# Reading a minibinder interface on a C2 domain-containing protein, one substitution at a time

The binder covers a groove-like, mostly helical surface of the target, a C2 domain-containing protein from *Aegilops tauschii* subsp. *strangulata*. Its greasy centre is built from Phe183, Val185 and Phe186 on one helical stretch and Ile204, Met208, Ile211, Val215 and Trp216 on another, with Leu218 and Pro219 in the tail beyond. Charges ring it: Asp74, Asp80, Asp98, Asp100 and Glu207 are acidic, while Arg182, Arg203 and Lys214 are basic.

The binder is a 67-residue, five-stranded minibinder. Everything below, poses and verdicts alike, was computed by structure prediction; nothing was measured.

Target sequence: QVVSRLRRSVVFLASFDGDTKLRECTGICIETSCSDSEATILTSRRLVPPTWPASLTIKVRLPNDQIVTGWIEDPGIYVDFFIVNIKEVSRVDATSLDRDIQFEPHTKAAAVCRCFSSGFLTVTSGLNLASPTSETIVSTCWIHKAGIGGPLVDFDGNFVGMNSSRTKMEKTAYVRRKQILRFLVFHGMVSVKEGVDDATQARINSEMKAIRPKVWTLPP

Starting binder, the first baseline: VERKLRFIRKYKGRNYYVYEYELDIKDGKDNLTIIILIAVDKKGNIIKAIAFLSVNGKELEYYRLKR

Folding the sequences together gives this model.
């Protein structure tokens, strides 16, 4: 029953060139700091082929089975995911990414996907193999190709990350919650609410000043 | 006090590159991790830079880097 809380947050997406379907993904509606008039869907950048079609259209199948048109926010940006907006704010529930979850390696996890053919929510269980410091960010949850972009969650339904690819070792790579949040903050979509004391702030400012010349020397 | 600065990754967007660095600082009992994201346009100009802090595993905050 862990996924009953996500039933209204997880959606199916497809990209089209005119009438030709190109790619399919799962996505999850997320909470942002400014979205009273639009719903914000997190999904994989694999939703669109590397070469963008001239007549790109994004269709989103909502939890109530309606199909609506979405648009990709700032497609030239940051990384491993896309933000797709839709106007139908009342037809999806937003999931908060704010919750910082501490977990140990090999904790139970679930991948939540929308089924391509039926639109039904599907769930696979497995283990999160990553720790907070791991270089290899995978779970053992199996996903269909269209499950890329969907959430990996813990058994309380807390967001762990976004499933990004299937590996040859029958594991699923994912993008960490913290990585997604950093890019959302960097893009201005989410505000971080917790502060540090003045002494820590001053220490950080000093450390940043000291490394500024090294970071300005950008690697090729 | 130990400081370790690592270049993590360059991300290629349509109109920008984003560079990611990680600065780890060990100072007695405290572990600070600072993630730095720098947006650079196609001409090499730095557009934006934000640093994110974790203190002993605490949630990240952001700090706009001044030029």
């Amino acid at each position: 029953q862990v996924v009953s809380r996500l039933r209204r947050s997880v959606v199916f997406l497809a990209s089209f060139d005119g009438d030709t379907k190109l790619r399919e993904c799962t996505g999850i509606c997320i909470e942002t700091s400014c979205s009273d008039s639009e719903a914000t869907i997190l999904t994989s950048r694999r939703l669109v082929p590397p070469t963008w079609p001239a007549s790109l259209t994004i269709k989103v199948r909502l939890p109530n089975d309606q199909i609506v048109t979405g648009w990709i926010e700032d497609p030239g940006i940051y990384v491993d995911f896309f933000i797709v907006n839709i106007k139908e704010v009342s037809r999806v529930d937003a999931t908060s990414l704010d919750r910082d979850i501490q977990f140990e390696p090999h904790t139970k996890a679930a991948a939540v996907c929308r089924c391509f053919s039926s639109g039904f929510l599907t769930v696979t269980s497995g283990l999160n193999l990553a720790s907070p410091t791991s270089e290899t960010i995978v779970s053992t949850c199996w996903i269909h190709k269209a499950g890329i972009g969907g959430p990996l969650v813990d058994f309380d339904g807390n967001f762990v990350g976004m499933n990004s690819s299937r590996t040859k070792m029958e594991k699923t790579a994912y993008v960490r919650r913290k990585q997604i949040l950093r890019f959302l903050v960097f893009h201005g979509m989410v505000s971080v609410k917790e502060g540090v004391d003045d002494a820590t702030q001053a220490r950080i400012n000093s450390e940043m000043k000291a490394i500024r010349p090294k970071v300005w020397t950008l690697p090729p | 006090v130990e400081r370790k600065l690592r270049f993590i990754r360059k991300y290629k967007g349509r109109n920008y590159y984003v560079y990611e660095y990680e600065l780890d600082i060990k100072d007695g009992k405290d572990n600070l991790t600072i993630i730095i994201l720098i947006a650079v346009d196609k001409k090499g100009n730095i557009i934006k830079a934000i640093a994110f802090l974790s203190v002993n595993g605490k949630e990240l905050e952001y700090y706009r880097l001044k030029r």

Each candidate was built on the baseline of the moment and replaced it only if predicted to bind better.

## 1. Val18Trp + Leu65Met

Val18, on the binder's second strand, sat against target Phe186. Leu65, in the loop near the binder's end, rested on target Met208.

The Val18Trp + Leu65Met variant was likely to bind the target far less avidly than the baseline, which stayed in place. Trp18 still met Phe186 and added Ile77, and Met65 kept Met208 and added Trp216. However, Arg14 lost a backbone hydrogen bond to Gly76, and Tyr11 lost Phe183. A side chain as large as Trp may have disturbed its surroundings, though the pair doesn't show which substitution did the harm.

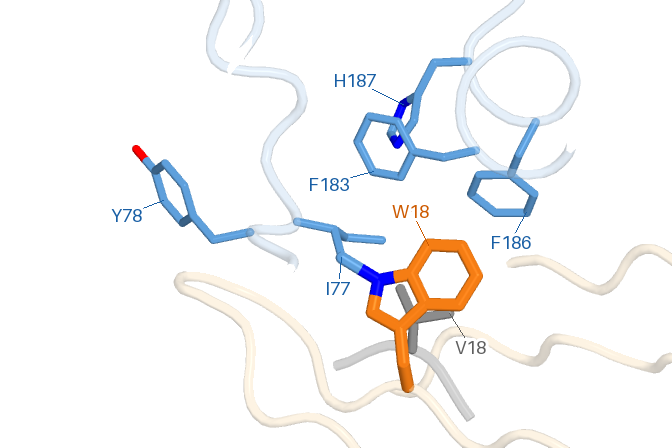
Close-up of Val18Trp near target residues Ile77, Phe183 and Phe186, with the old side chain in gray, the new one in orange and the target in blue. Throughout, dashed lines are the polar contacts of just the one model drawn; the text goes by what most predictions agree on, which may be fewer bonds.

## 2. Lys48Arg + Phe52Trp

Both residues are on strand 4. The Lys48 side chain hydrogen-bonded to the backbone of target Phe186 and lay against that residue, while Phe52 covered Arg182 and Val185.

Relative to the baseline, Lys48Arg + Phe52Trp was predicted to make a much poorer binder of the target, so the baseline stood. The complex could not be placed with confidence, which leaves no new contacts to interpret. Both newcomers are bulkier than the originals, so crowding is possible, but the model doesn't demonstrate it.

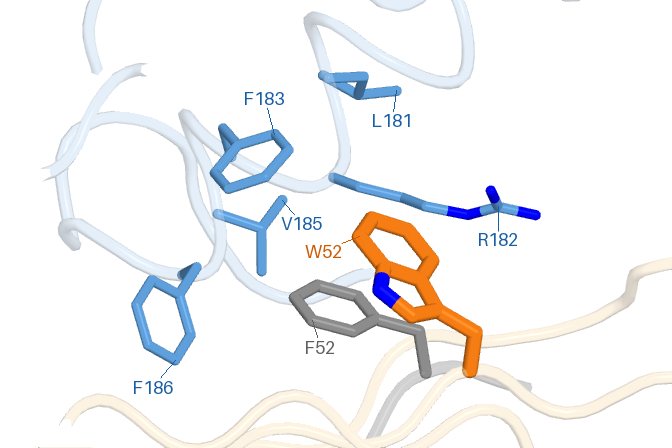
Close-up of Phe52Trp with target residues Arg182, Val185 and Phe186.

## 3. Ala51Asp + Glu59Ala

Ala51, on strand 4, made only light contact with target Met208. Glu59, on strand 5, was loosely placed near Asp100 and Arg177.

Think of Ala51Asp + Glu59Ala as a large predicted downgrade to binding; the baseline was kept. Asp51 now pressed on Met208, and Ala59 retained only a faint touch on Asp100. The whole pose shifted, costing Leu5 its contact with Lys214 and Tyr63 its contact with Ile204. An acidic group against a greasy Met is a plausible culprit, but the shift blurs any single cause.

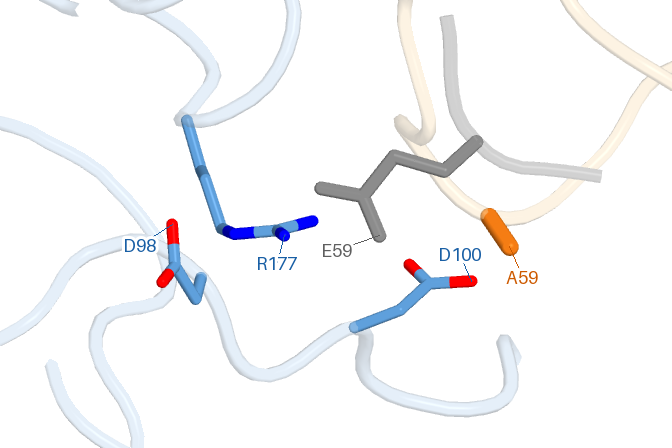
Close-up of Glu59Ala with target residues Asp98, Asp100 and Arg177.

## 4. Gly13Ser + Ile46Val

Gly13, at the end of strand 1, lightly touched target Gly76 and Ile77. Ile46, in the loop before strand 4, leaned on target Trp216.

As a result of Gly13Ser + Ile46Val, predicted affinity increased, and this candidate became the new baseline. Ser13 added a light touch on His187, and Val46 held on to Trp216. Elsewhere, Arg9 formed a salt bridge with Asp80 and the Tyr19 side chain hydrogen-bonded to the backbone of Pro219, while Tyr11 lost its hydrogen bond to Gln179. The extra charge pairing may have helped, but the two substitutions can't be separated.

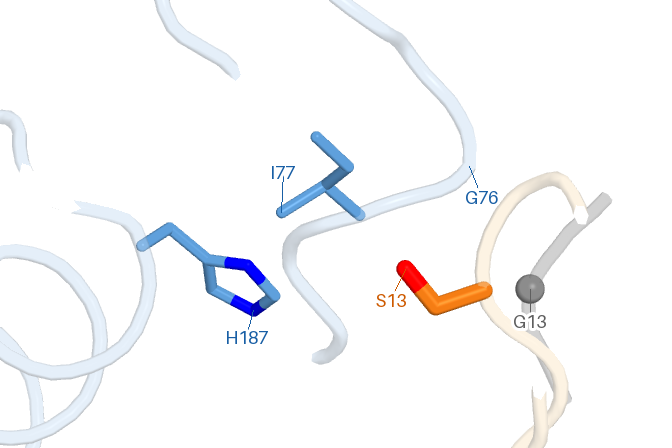
Close-up of Gly13Ser, the old binder laid onto the new pose, with target residues Gly76, Ile77 and His187.

## 5. Arg14Lys + Leu32Ile + Tyr62Arg

Arg14, in a loop, paired with target Asp74. Leu32, on strand 3, grazed Arg203. Tyr62, on strand 5, lay across Val185, Val192, Lys193 and Glu194 and shared backbone hydrogen bonds with Lys193 and Gly195.

The predicted outcome of Arg14Lys + Leu32Ile + Tyr62Arg was a loss of binding to the target, and the baseline was unchanged. Lys14 kept the Asp74 salt bridge and Ile32 still grazed Arg203. Arg62 gained a salt bridge with Asp98 and a hydrogen bond to the backbone of Ser191, but lost Val192 and came close to the like-charged Lys193. That repulsion may have offset the new pairing.

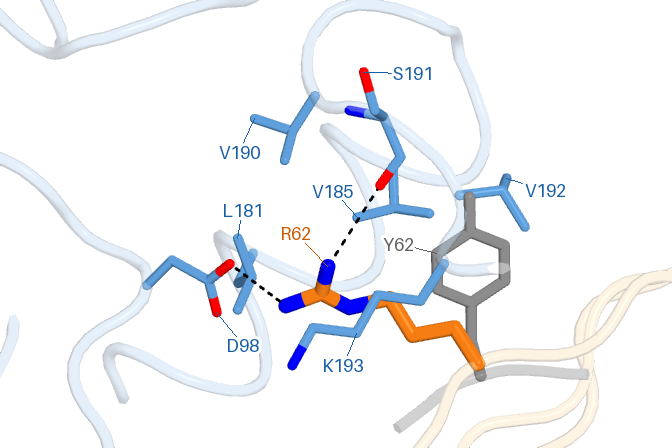
Close-up of Tyr62Arg with target residues Asp98, Val185, Ser191 and Lys193.

## 6. Tyr19Trp + Tyr21Ser + Glu59Gln

On strand 2, Tyr19 covered target Leu218 and Pro219 and hydrogen-bonded to the backbone of Pro219. Tyr21 covered Val215 and Leu218 and hydrogen-bonded to the backbone of Val215. Glu59 lay loosely by Asp100 and Lys178.

The Tyr19Trp + Tyr21Ser + Glu59Gln variant was likely to bind the target less avidly than the baseline, which was retained. Trp19 moved to Trp216, Ser21 had no lasting contact, and the backbone of residue 59 hydrogen-bonded to Asp100. Small, polar Ser cannot replace the aromatic surface of Tyr, a likely part of the loss.

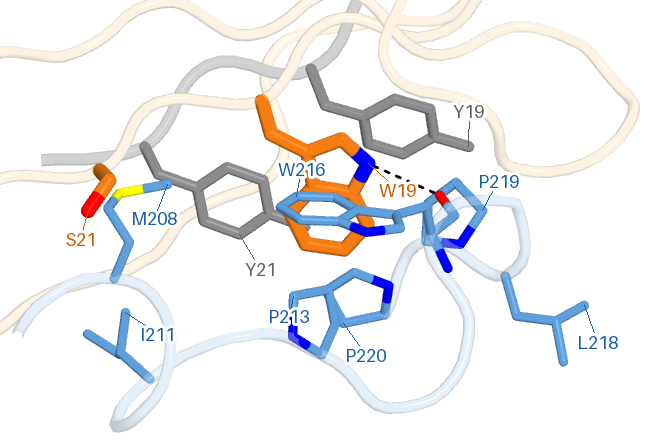
Close-up of Tyr19Trp and Tyr21Ser with target residues Trp216, Leu218 and Pro219.

## 7. Lys10Arg + Ala39Ile + Lys58Arg

Lys10, on strand 1, lightly touched target Pro219 and Pro220. Ala39, on strand 3, sat snugly on Phe186. Lys58, on strand 5, had no lasting target contact.

Relative to the baseline, Lys10Arg + Ala39Ile + Lys58Arg was predicted to make a far poorer binder of the target, so nothing was carried forward. The prediction did not settle on a trustworthy pose, so contacts can't explain the result. Ile is larger than Ala, and tight space over Phe186 is one possible reason.

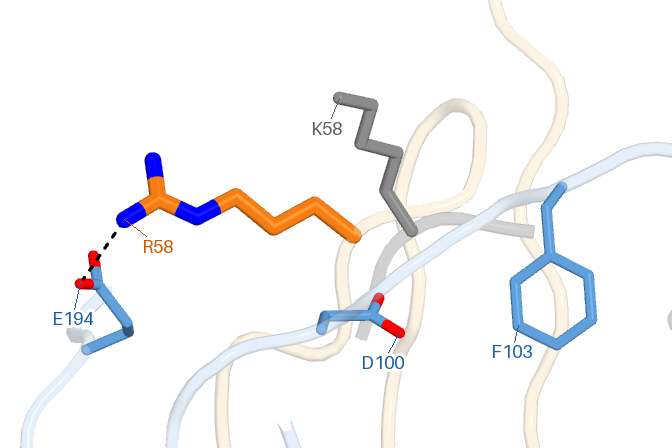
Close-up of Lys58Arg with target residues Asp100, Phe103 and Glu194.

## 8. Arg14Lys + Tyr62Arg

This candidate repeated two earlier substitutions without Leu32Ile. In the baseline, Arg14 paired with target Asp74, and Tyr62 had its broad contact with Val185, Val192, Lys193 and Glu194.

Think of Arg14Lys + Tyr62Arg as a predicted downgrade to binding; the baseline held its place. Lys14 now only brushed Asp74. Arg62 paired with Asp98 and kept Val185, but again sat near Lys193. Leu5 also lost Val215, and Val40 lost Leu218. Weaker charge pairing at 14 and repulsion at 62 could both contribute. Leu32Ile, at least, was not needed for a loss.

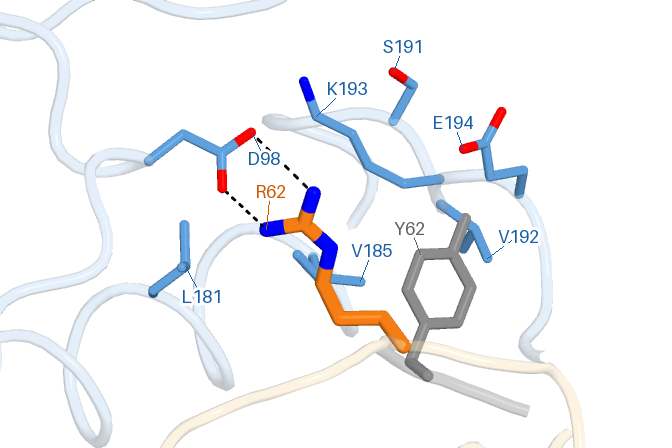
Close-up of Tyr62Arg with target residues Asp98, Val185, Lys193 and Glu194.

## 9. Leu60Lys + Tyr62Arg + Arg67Gln

Leu60, on strand 5, touched target Leu181. Tyr62 made the contacts already described, and Arg67, at the binder's last position, skimmed Arg212.

As a result of Leu60Lys + Tyr62Arg + Arg67Gln, predicted affinity held roughly level, and the baseline was not replaced. Lys60 let go of the target. Arg62 paired with Asp98, hydrogen-bonded to the backbone of Ser191 and kept both Val185 and Val192. Gln67 reached Trp216, and Glu20 formed a salt bridge with Arg182. These new polar contacts may have balanced what Leu60 and Tyr62 gave up.

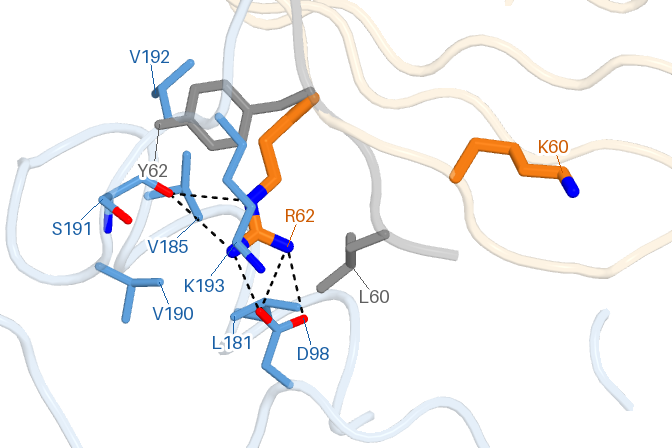
Close-up of Tyr62Arg and Leu60Lys with target residues Asp98, Leu181, Val185 and Ser191.

## 10. Ile50Met + Phe52Tyr

Both side chains are on strand 4 and face the greasy centre: Ile50 sat on target Phe186, and Phe52 on Arg182 and Val185.

The predicted outcome of Ile50Met + Phe52Tyr was a large loss of binding to the target, leaving the baseline as it was. Met50 kept Phe186, but Tyr52 kept only Arg182 and lost Val185. Ile34 and Leu60 also lost their contacts with Ile204 and Leu181. The added hydroxyl may suit this greasy spot poorly, though the contact changes look small for so large a drop.

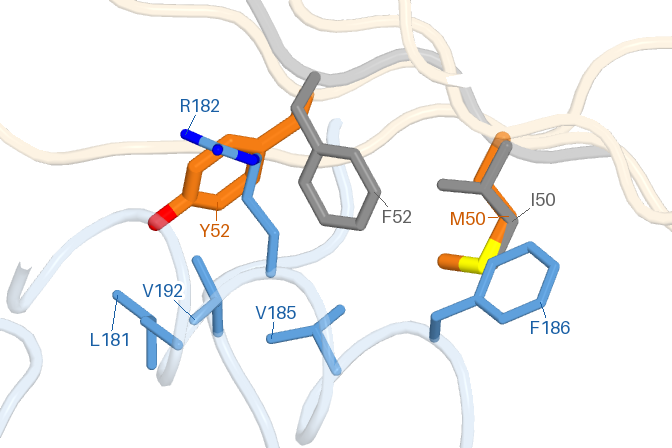
Close-up of Phe52Tyr and Ile50Met with target residues Arg182, Val185 and Phe186.

## 11. Arg3Lys + Val18Gln

Arg3, on strand 1, formed a salt bridge with target Glu207. Val18, on strand 2, rested on Phe186.

The Arg3Lys + Val18Gln variant was likely to bind the target far less avidly than the baseline, which remained. Lys3 preserved the salt bridge, whereas Gln18 was left with only a slight touch on Phe186. Arg9 also lost its pairing with Asp80. Since the contacts at position 3 survived, polar Gln against an aromatic ring is the likelier problem, although the pair leaves that unproven.

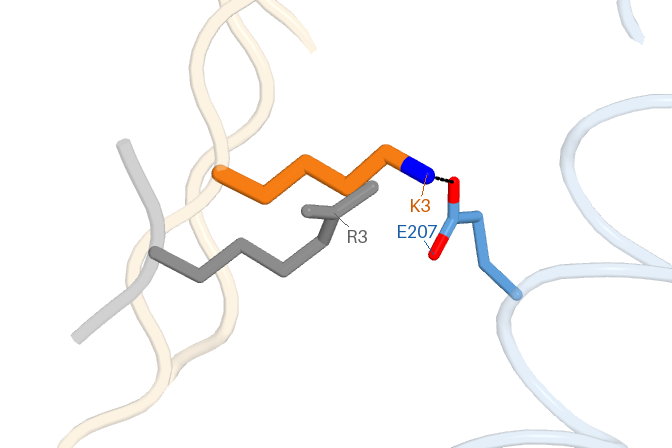
Close-up of Arg3Lys with target residue Glu207.

## 12. Leu60Lys + Tyr62Arg + Tyr63Phe

Leu60 touched target Leu181, and Tyr62 spanned Val185 to Glu194. Tyr63, also on strand 5, contacted Gly195, Thr200, Gln201 and Ile204.

Relative to the baseline, Leu60Lys + Tyr62Arg + Tyr63Phe was predicted to make a better binder of the target, and it became the new baseline. Lys60 had no lasting contact. Arg62 paired with Asp98, hydrogen-bonded to the backbone of Ser191 and touched Val185 and Lys193. Phe63 settled on Val196 and Ile204, and Glu20 paired with Arg182. Phe's lack of a hydroxyl suits those greasy neighbours, but the gain belongs to the trio.

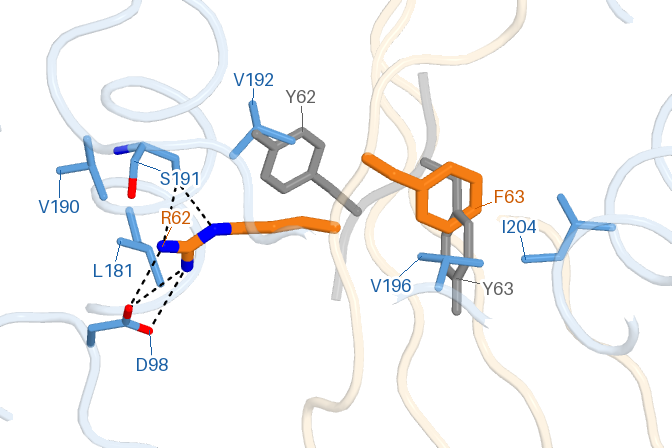
Close-up of Tyr62Arg and Tyr63Phe with target residues Asp98, Ser191, Val196 and Ile204.

## 13. Arg3Asn + Glu20Asp + Ala39Phe

Arg3 paired with target Glu207, Glu20 on strand 2 paired with Arg182, and Ala39 sat on Phe186.

Think of Arg3Asn + Glu20Asp + Ala39Phe as a large predicted downgrade to binding; the baseline stayed. No reliable pose emerged, so the new contacts are unknown. Asn carries no charge to pair with Glu207, and Phe is far bulkier than Ala; either could have hurt.

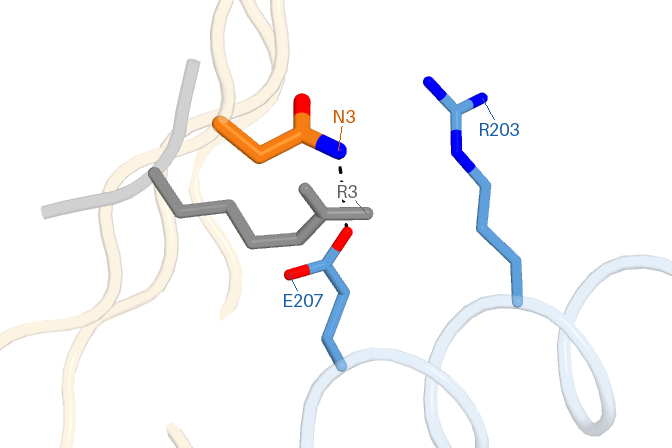
Close-up of Arg3Asn with target residues Arg203 and Glu207.

## 14. Lys12Phe + Leu37Phe + Arg62Tyr

Lys12, on strand 1, grazed target Gly76. Leu37, on strand 3, covered Arg182 and Phe186. Arg62 had its salt bridge with Asp98 and its hydrogen bond to the backbone of Ser191; this candidate returned it to Tyr.

As a result of Lys12Phe + Leu37Phe + Arg62Tyr, predicted affinity decreased sharply, and the baseline survived. Phe12 touched Gly76 and Ile77 lightly, Phe37 kept both its partners, and Tyr62 contacted only Val192. The Glu20 to Arg182 salt bridge also vanished. Lost charge pairing is a reasonable partial explanation.

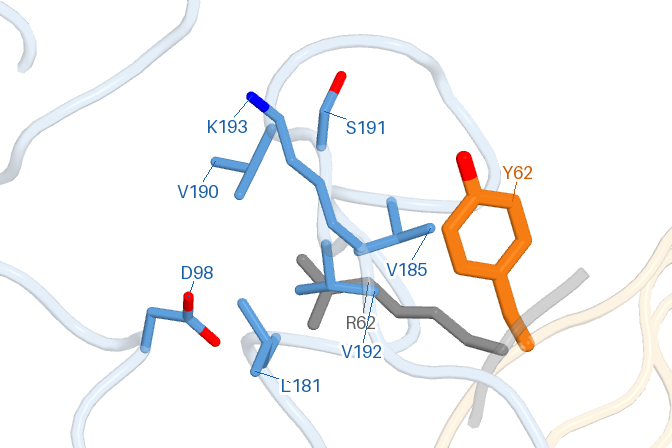
Close-up of Arg62Tyr with target residues Asp98, Val185, Ser191 and Val192.

## 15. Arg14Lys + Arg67Gln

Arg14 paired with target Asp74 and touched Ile77. Arg67 had no lasting contact.

The predicted outcome of Arg14Lys + Arg67Gln was no real change in binding to the target, so the baseline was kept. Lys14 retained both Asp74 and Ile77, and Gln67 reached Trp216. Lys carries the same positive charge as Arg, which probably explains why the contacts at 14 persisted.

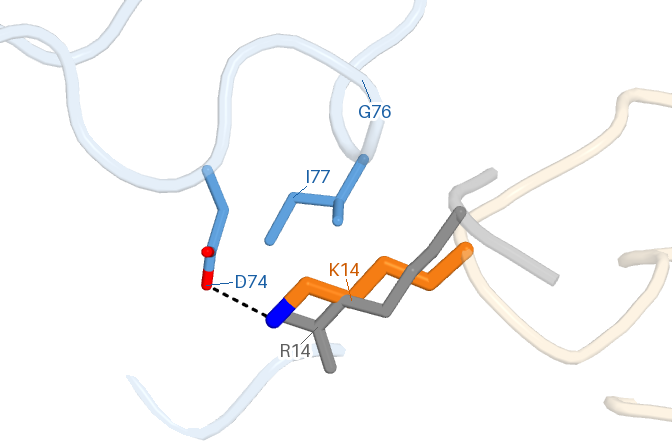
Close-up of Arg14Lys with target residues Asp74, Gly76 and Ile77.

## 16. Leu5Glu + Leu32Ala + Arg64Asp

Leu5, on strand 1, nestled against target Ile211, Lys214 and Val215. Leu32 grazed Arg203, and Arg64, on strand 5, grazed Val192.

The Leu5Glu + Leu32Ala + Arg64Asp variant was likely to bind the target less avidly than the baseline, which was left unchanged. Glu5 gained a salt bridge with Lys214 but lost Val215. Ala32 lost its light contact, and Asp64 still grazed Val192. Arg9 also lost its pairing with Asp80. One new salt bridge probably did not repay placing a charge among greasy residues.

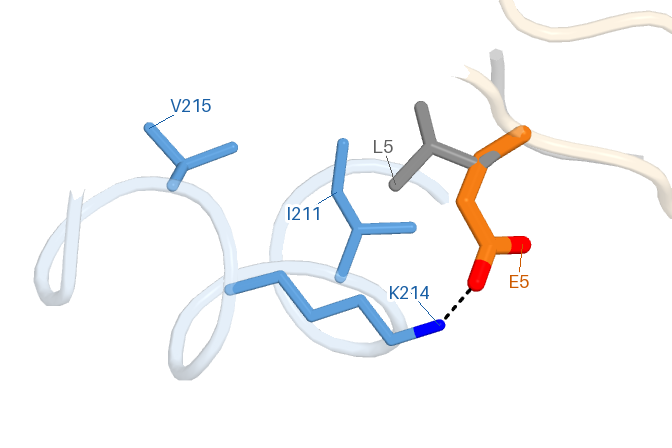
Close-up of Leu5Glu with target residues Ile211, Lys214 and Val215.

## 17. Lys10Phe + Lys48Met

The Lys10 side chain hydrogen-bonded to the backbone of target Pro220. The Lys48 side chain did the same with the backbone of Phe186 while lying against that residue.

Relative to the baseline, Lys10Phe + Lys48Met was predicted to make a far poorer binder of the target, and the baseline stood. Phe10 had no lasting contact, and Met48 still covered Phe186 but without the hydrogen bond. Arg9 also lost Asp80. Neither Phe nor Met has a side chain that can replace those hydrogen bonds, a likely contributor.

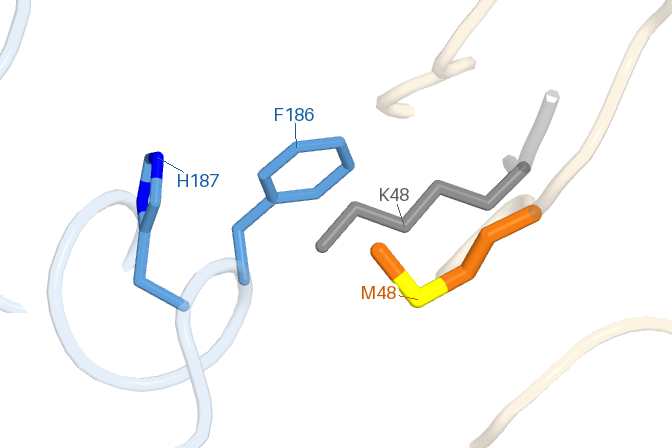
Close-up of Lys48Met with target residues Phe186 and His187.

## 18. Arg14Leu + Glu20Leu + Leu23Tyr

Arg14 paired with target Asp74 and touched Ile77, Glu20 paired with Arg182, and Leu23, on strand 2, sat on Ile211.

Think of Arg14Leu + Glu20Leu + Leu23Tyr as a large predicted downgrade to binding; the baseline was not displaced. Leu14 only skimmed Gly76, and Leu20 lost the target. Tyr23 kept Ile211 and gained Glu207, including a hydrogen bond. Two salt bridges disappeared because Leu has no charge, which probably outweighed the gain at 23.

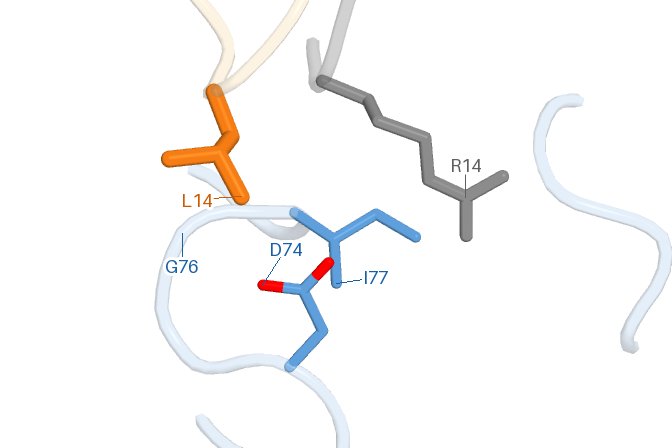
Close-up of Arg14Leu with target residues Asp74, Gly76 and Ile77.

## The best design and what this target wants

The overall best was the candidate from section 12, carrying Gly13Ser, Ile46Val, Leu60Lys, Tyr62Arg and Tyr63Phe. It was predicted to bind far better than the starting design, with a confidently modelled interface.

Final binder: VERKLRFIRKYKSRNYYVYEYELDIKDGKDNLTIIILIAVDKKGNVIKAIAFLSVNGKEKERFRLKR

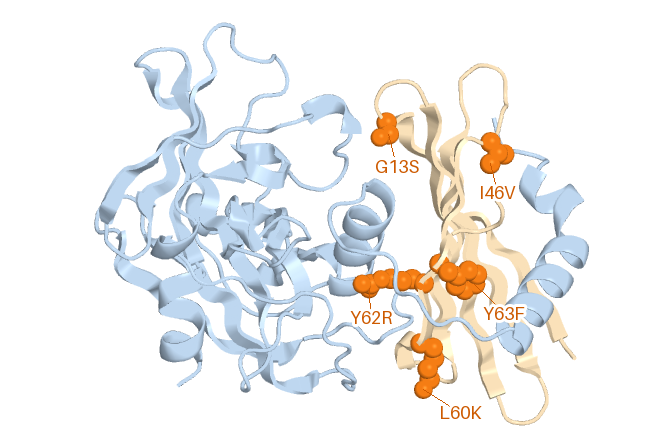
The whole final complex, with the target in pale blue, the binder in pale orange and the side chains that differ from the start as orange spheres.

The predictions favor a compact, greasy centre. Val18, Ala39 and Ile50 meet Phe186, with Leu37 and Phe52 alongside. Bulkier or more polar side chains at 18, 39 and 52 appeared only in candidates that fared far worse, always with other substitutions. Leu5, Tyr19, Tyr21 and Leu23 serve the helix and tail from Ile211 to Pro219; greasy or aromatic side chains look safest there, and a charge at 5 or a Ser at 21 looks risky. Phe63 suits Val196 and Ile204.

Around that centre, the predictions favor matched charges: Arg3 with Glu207, Arg9 with Asp80, Arg14 with Asp74 and Glu20 with Arg182. Lys kept the pairing at 3, and at 14 it was neutral in one combination but part of two losing ones. Lys10 and Lys48 are best kept for their hydrogen bonds to the target's backbone.

Arg62 needs the most caution. Its salt bridge with Asp98 recurred in losing, neutral and winning combinations, so its value seems to depend on its companions. What to avoid is clearer: uncharged side chains where a salt bridge stood, and extra bulk or polarity over Phe186.